# Side-chain swaps in a minibinder for a sigma-70 region 4 protein

The target is an RNA polymerase sigma factor 70 region 4 type 2 domain-containing protein from Alphaproteobacteria.

Target sequence: MTTITHELATYIPQLRRYARALTGTQRGGDAYVKLCLETYLAEPERIQSGGDPRVQLYSLFHDVWSVVALTLPNIDEGGDADNDPLADGLQALPVLKRQILLLTRLEGFSISQTGDILGIDAEDVVRRRDEASLLLRRRLIDRQIALHAEVDEDEEVNGVALPGFHARNGHRSLNGNLRFS

Starting binder: MELSKFEKFLKEFQDFVDEIKKGNNEEISKEKLKEFFDKGFDLVMKEEADDELYIEFFSFIFSFAQ

Predicted starting complex, target first:
């Protein structure tokens, strides 16, 4: 069973992984995956046997993403996103930079393939990928510094009761999981 | 998803396949195909379906889009 339809089916789990990382939630990502596959069912000629099936599948996903994200930008607003620092950092990136970083680093596409998927030049892919990596690193570092400062404040407040002031004994859960899911 | 829901879906899917083999529903199958896709997508994606069944389901559905 080595037909193009069988091969496409084998890439769906990878597409789900990309969509989840892009949107920040499994439900939001799966909604886009469903729309992508529905589009293929309605217009199968959009993926042709002469090209790379995986690249074409992700290109079709990007086409659907572009239409839906412009018209319904909050399709995943009621999502169940974790507050994973990495996931939060990815969501804070501009969407094109997030896409480039995920396609090259998570999905393993070449610079040329990423450009084909997103409809941008390879030079733009490289430049924006490097910018995205730097931005993500800075945001993760800044978040870690902010969490460290909050822990220090909580320890100081917990250790001393000051006369005449409302000591805020808010016990903050700083349990951040740095998981990429 | 519970296995019984998935097992019921598999039976409906198999019955649909058997009807297609008879050549009875090929023109009507576009609406039925979308119906099975909608139902199957939710069941397969919400559960850790066996990879073999997962691939078989989607490759079968996609074959009718050709």
């Amino acid at each position: 069973m080595t037909t193009i339809t069988h091969e496409l089916a084998t890439y769906i789990p990878q597409l789900r992984r990309y969509a989840r990382a892009l949107t920040g939630t499994q439900r939001g990502g799966d909604a886009y995956v469903k729309l992508c596959l529905e589009t293929y069912l309605a217009e199968p000629e959009r993926i042709q046997s002469g090209g790379d099936p995986r690249v074409q599948l992700y290109s079709l996903f990007h086409d659907v993403w572009s239409v839906v994200a412009l018209t319904l930008p909050n399709i995943d607003e009621g999502g169940d996103a974790d507050n994973d620092p990495l996931a939060d950092g990815l969501q804070a990136l501009p969407v094109l930079k997030r896409q480039i970083l995920l396609l090259t680093r998570l999905e393993g596409f070449s610079i040329s393939q990423t450009g084909d998927i997103l409809g941008i030049d390879a030079e733009d892919v490289v430049r924006r990928r490097d910018e995205a990596s730097l931005l993500l690193r800075r945001r993760l570092i800044d978040r870690q510094i902010a969490l460290h400062a909050e822990v220090d404040e909580d320890e100081e407040v917990n250790g001393v009761a000051l006369p005449g002031f409302h000591a805020r004994n808010g016990h903050r859960s700083l349990n951040g999981n740095l998981r990429f899911s | 998803m519970e296995l019984s829901k998935f097992e019921k879906f598999l039976k409906e899917f198999q019955d649909f396949v058997d009807e297609i083999k008879k050549g009875n529903n090929e023109e009507i199958s576009k609406e039925k195909l979308k119906e099975f896709f909608d139902k199957g997508f939710d069941l397969v994606m919400k559960e850790e379906a066996d990879d073999e069944l997962y691939i078989e389901f989607f490759s079968f559905i996609f074959s009718f889009a050709q």

All structures and binding changes here are computer predictions, not laboratory measurements.

## 1. F41W and Y54W

For binding to the target, F41W with Y54W is predicted to be strongly beneficial. On the binder's second helix, Phe41 lies against target Val33, Lys34 and Leu37; Trp41 keeps the first two and trades Leu37 for Asp30. On the third helix, Tyr54 touches target Ile12 and Pro13, whereas Trp54 touches Ile12 and Arg16. The broader rings may cover these long side chains better, though neither swap can be credited alone. Binder Lys30 also gains a hydrogen bond to the backbone of target Ala42. This mutant becomes the parent sequence.

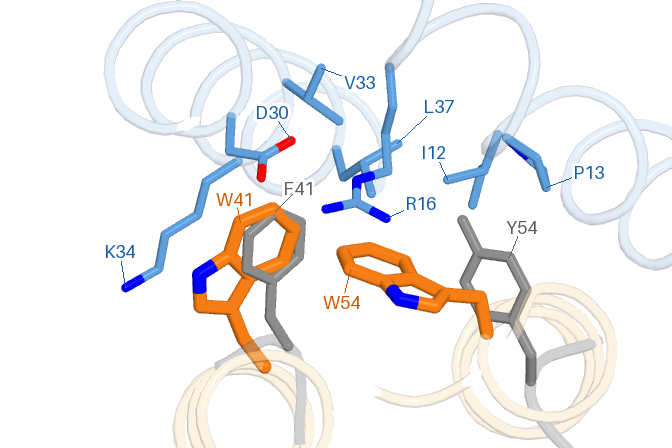
F41W and Y54W near target Ile12, Arg16, Asp30, Val33 and Lys34, with old side chains gray, new ones orange and target residues blue. Only one of the repeated predictions is pictured each time, with dashes for its possible hydrogen bonds; some don't hold up in repeat predictions, and the text doesn't count them.

## 2. F37W and W54Y

Set against the parent sequence, the F37W and W54Y mutant is a much weaker predicted binder. Like Phe37 before it, binder Trp37 contacts target Lys34, Leu37, Glu38 and Leu41, and it adds a hydrogen bond to Glu38. Binder Tyr54 leaves target Arg16 and returns to Pro13. The extra bulk at 37, the smaller ring at 54, or both could be responsible. Neither swap is kept.

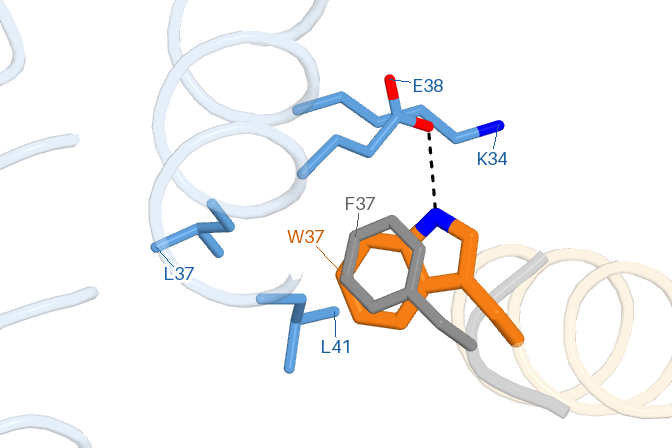
F37W beside target Lys34, Leu37, Glu38 and Leu41.

## 3. V44L and I61L

My read on V44L with I61L is a probable gain in predicted affinity. Binder position 44, on the second helix, has no consistent target contact with either residue. Position 61, on the third, rests on target Leu41 before and after. No new contact explains the gain. Leucine favors helices more than valine or isoleucine does, so the binder may hold its shape better. Both swaps join the parent sequence.

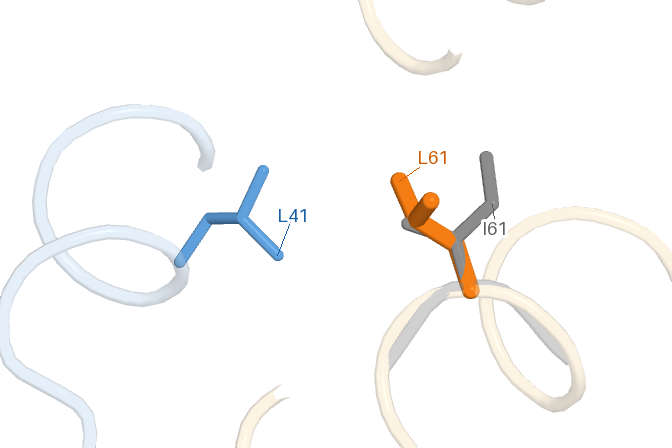
I61L next to target Leu41.

## 4. L61Q and F62Y

The predicted effect of L61Q with F62Y on binding is unfavorable. Binder Gln61 still meets target Leu41, but brings a polar amide to a hydrocarbon surface. Binder Phe62 contacts target Thr5, Ile12, Leu37, Tyr40 and Leu41; Tyr62 retains only Thr5 and Leu41 and reaches toward Met1 and Thr2 as the binder shifts position. This largely nonpolar patch probably accommodates added polar groups poorly. The parent sequence stands.

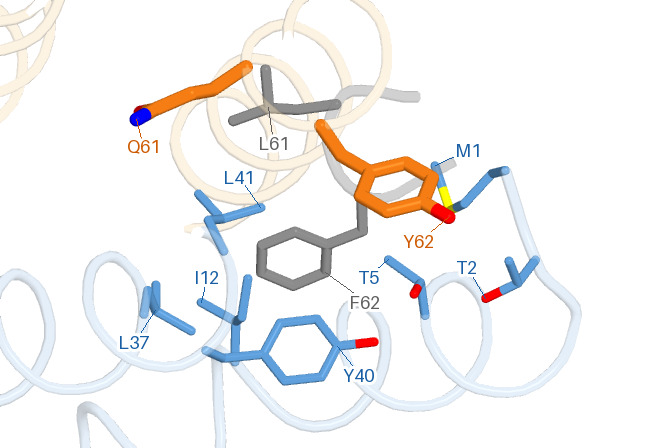
L61Q and F62Y among target Met1, Thr2, Thr5, Ile12, Leu37, Tyr40 and Leu41.

## 5. K34N and W54E

With K34N and W54E in place, the binder is expected to hold the target about as before. Binder Lys34, on the second helix, forms a salt bridge with target Glu38, while Asn34 only grazes target Leu41. Binder Glu54 replaces the tryptophan's packing against target Arg16 with a salt bridge. One charge pair may compensate for the other, or both may matter little. The swaps are not retained.

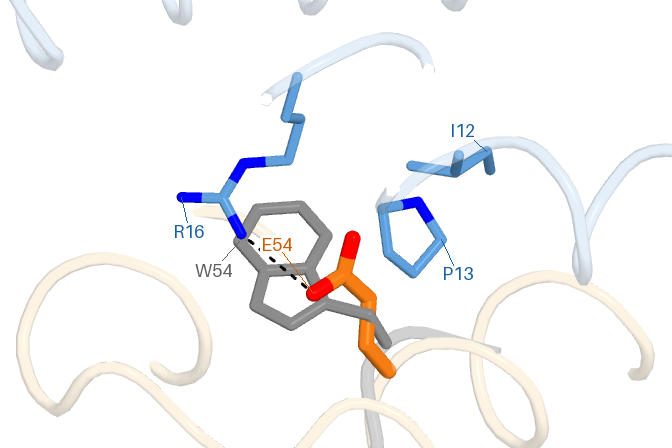
W54E near target Ile12, Pro13 and Arg16.

## 6. I55K and F58Y

I55K with F58Y is computed to be severely detrimental to binding. In the parent sequence's third helix, Ile55 covers target Ala9, Thr10 and Pro13, and Phe58 sits on target Ile12 and Leu37. The mutant cannot be placed reliably on the target, so its contacts are unknown. Burying a charge or a hydroxyl here could be costly, but that remains conjecture. Both swaps are dropped.

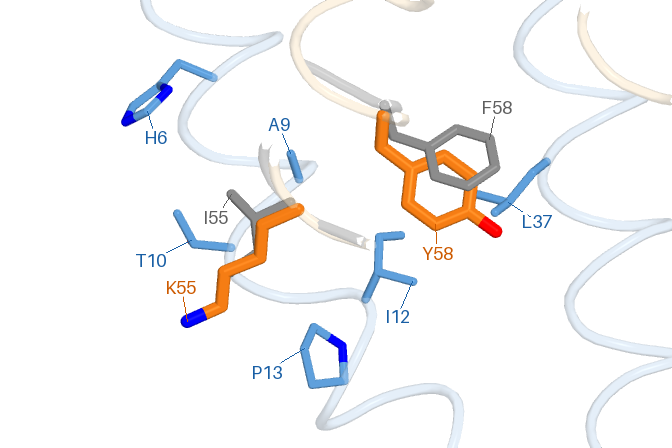
I55K and F58Y with target Ala9, Thr10, Ile12, Pro13 and Leu37.

## 7. F58A and S59F

The F58A and S59F mutant is a weaker predicted binder than the parent sequence. Binder Ala58 touches target Ala9 and Ile12 but no longer reaches Leu37. Next door, Phe59 lies against target Thr5 and His6, giving up the serine's hydrogen bond to His6. The new ring apparently cannot make up for the lost ring and hydrogen bond together. The parent sequence is unchanged.

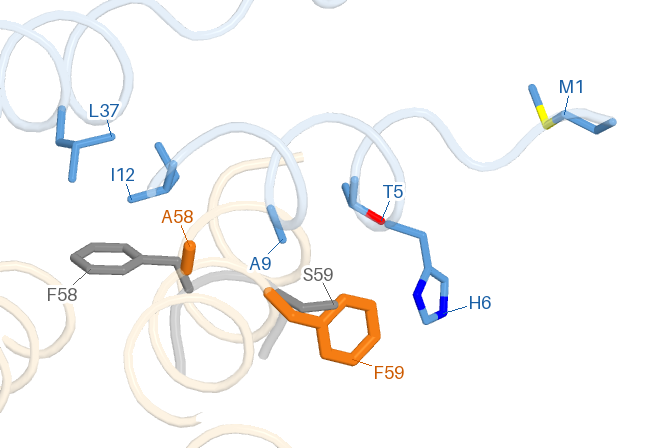
F58A and S59F near target Thr5, His6, Ala9, Ile12 and Leu37.

## 8. K30Y and I55S

K30Y with I55S probably makes no real difference to predicted affinity. On the binder's second helix, Tyr30 exchanges the lysine's hydrogen bond to the target Ala42 backbone for packing on Leu41 and Ala42. Binder Ser55 does the reverse, replacing contact with target Ala9, Thr10 and Pro13 by a hydrogen bond to the Ala9 backbone. A small polar residue thus seems tolerable at 55, at least alongside Tyr30. Neither swap goes forward.

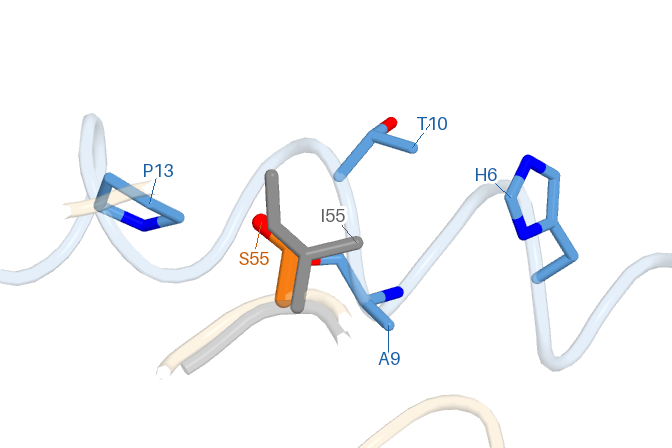
I55S beside target Ala9, Thr10 and Pro13.

## 9. K30L and A65L

The computed effect of K30L with A65L on binding is essentially null. Binder Leu30 rests on target Leu41 and Ala42 without the lysine's hydrogen bond. In the binder's C-terminal loop, Ala65 only skims target Leu41 and Pro44, while Leu65 settles against both and Tyr40. Binder Lys34 loses its salt bridge to target Glu38, so gains and losses may cancel. The parent sequence stays.

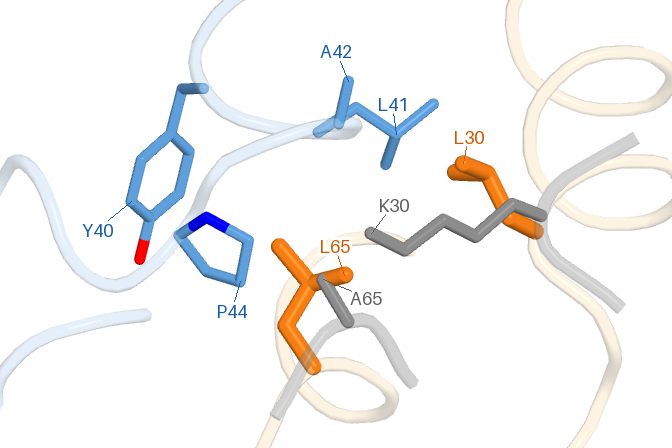
K30L and A65L around target Tyr40, Leu41, Ala42 and Pro44.

## 10. L33F and L61F

Once L33F and L61F are introduced, the binder is predicted to bind far more loosely. Binder Leu33 and Leu61 both contact target Leu41, from the second and third helices respectively. Phe33 has no lasting target contact, and Phe61 only brushes Leu41. The rigid rings may fit poorly where the two helices meet this target side chain. The mutant is set aside.

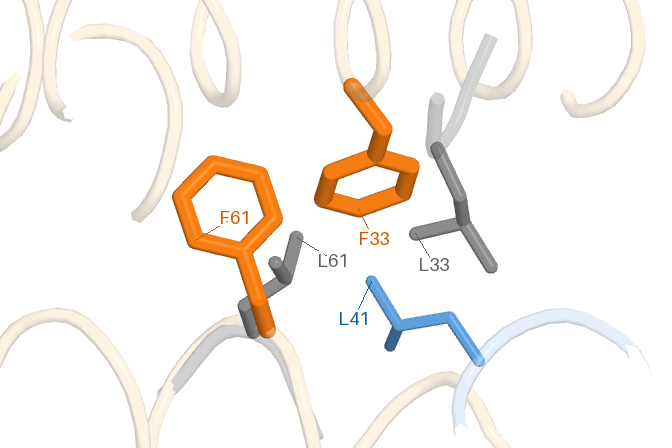
L33F and L61F near target Leu41.

## 11. K34R and D51N

For predicted binding, K34R with D51N is neutral. Binder Arg34 preserves the lysine's packing and salt bridge with target Glu38. On the third helix, Asn51 touches target Pro13 just as Asp51 does, suggesting that this contact does not depend on charge. These conservative swaps are not carried forward.

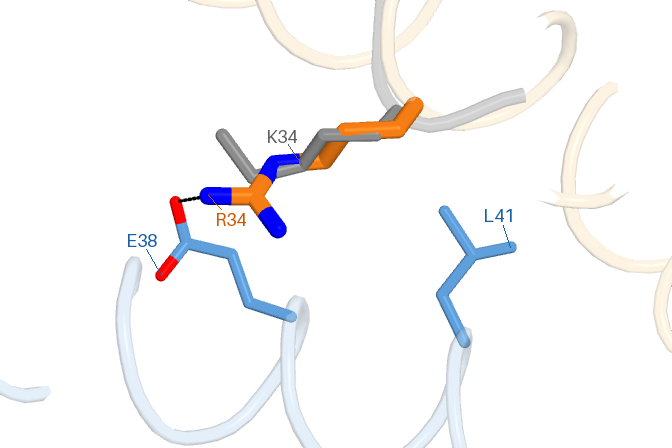
K34R beside target Glu38 and Leu41.

## 12. F37T and I55V

Compared with the parent sequence, the F37T and I55V mutant is modelled as a weaker binder. Binder Phe37 spans target Lys34, Leu37, Glu38 and Leu41, but Thr37 makes only glancing contact with the two leucines. Binder Val55 keeps the isoleucine's contacts with target Ala9, Thr10 and Pro13. The missing ring is the likelier cause, although the swaps are not tested separately. Both are discarded.

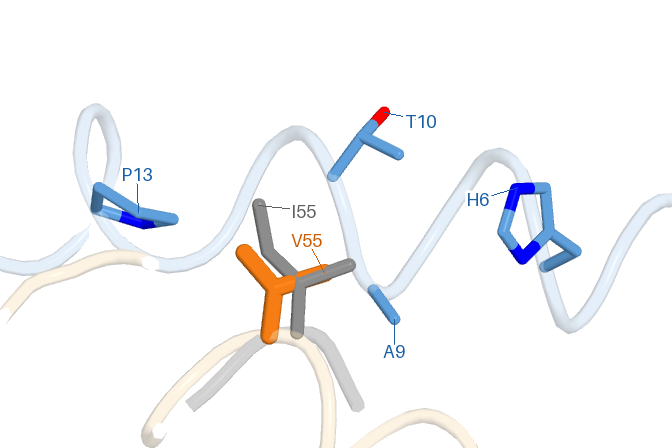
I55V against target Ala9, Thr10 and Pro13.

## 13. K34L and A65M

I read K34L with A65M as a likely gain in predicted affinity. Binder Leu34 gives up the salt bridge to target Glu38 but still leans on that residue and adds Leu41. Binder Met65 contacts target Tyr40, Leu41 and Pro44, which alanine hardly reaches. More nonpolar coverage around Leu41 is a plausible reason. However, Leu65 meets the same residues in mutant 9 without a net gain, so the benefit may come from Leu34, methionine's flexibility or the combination. This becomes the parent sequence.

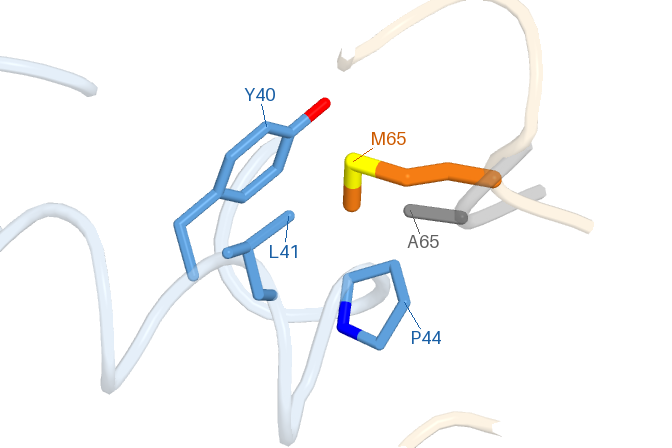
A65M beside target Tyr40, Leu41 and Pro44.

## 14. K8E and F37H

K8E with F37H has an unfavorable predicted effect on binding. Binder position 8, on the first helix, makes no regular target contact with either charge. Binder His37 keeps the phenylalanine's contacts with target Lys34, Glu38 and Leu41 but loses Leu37. The smaller, more polar ring probably covers this patch less well, though an indirect effect of K8E is possible. Neither swap is kept.

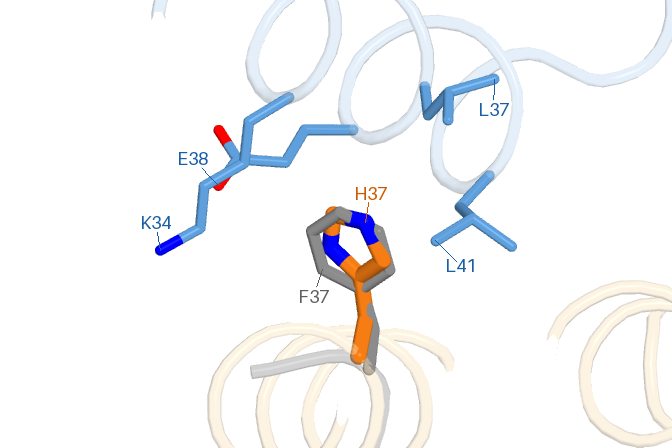
F37H near target Lys34, Leu37, Glu38 and Leu41.

## 15. W54D and S63F

With W54D and S63F, the binder is expected to grip the target much more loosely. Binder Asp54 forms a salt bridge with target Arg16 in place of the tryptophan's packing. Late in the third helix, Ser63 grazes target Met1, and Phe63 merely grazes Thr5. Glu54 makes the same bridge in the neutral mutant 5, so losing the ring is not a sufficient explanation. Aspartate's shorter reach and poor helix propensity, or the added phenylalanine, may contribute. The parent sequence is retained.

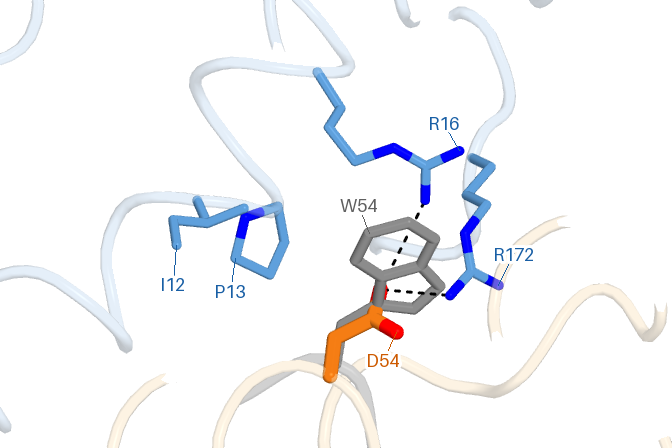
W54D near target Ile12, Pro13 and Arg16.

## What this target wants

The best design is mutant 13, which carries K34L, F41W, V44L, Y54W, I61L and A65M. Its interface is confidently modelled, and its predicted binding is far better than that of the starting binder.

Final binder: MELSKFEKFLKEFQDFVDEIKKGNNEEISKEKLLEFFDKGWDLLMKEEADDELWIEFFSFLFSFMQ

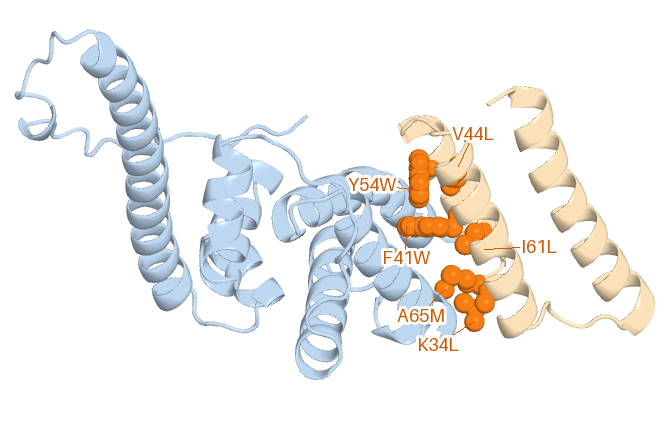
The final complex, with the target pale blue, the binder pale orange and side chains that differ from the start as orange spheres.

The predictions favor a mostly nonpolar face built from the binder's second and third helices, though paired swaps make each single-position preference an inference. At its center, binder Phe37 and Phe58 meet target Leu37, while Phe58 and Phe62 cover target Ala9 and Ile12. Phenylalanine appears best at all three, since every mutant that replaces one fares worse.

Around target Leu41, the predictions favor flexible aliphatic side chains: leucine at binder 33, 34 and 61, and methionine at 65. They also favor tryptophan at binder 41, over target Asp30, Val33 and Lys34, and at 54, against target Arg16. Binder Ser59 supplies a hydrogen bond to target His6 and is worth keeping, as is Leu44 away from the interface. Binder positions 30 and 51 look more permissive, and 55 may accept a small polar residue.

The predictions argue against added polarity at binder 58, 61 and 62, and against phenylalanine at the pair 33 and 61. A new hydrogen bond or salt bridge is no sure improvement here, and keeping the nonpolar surface closely covered appears to matter more.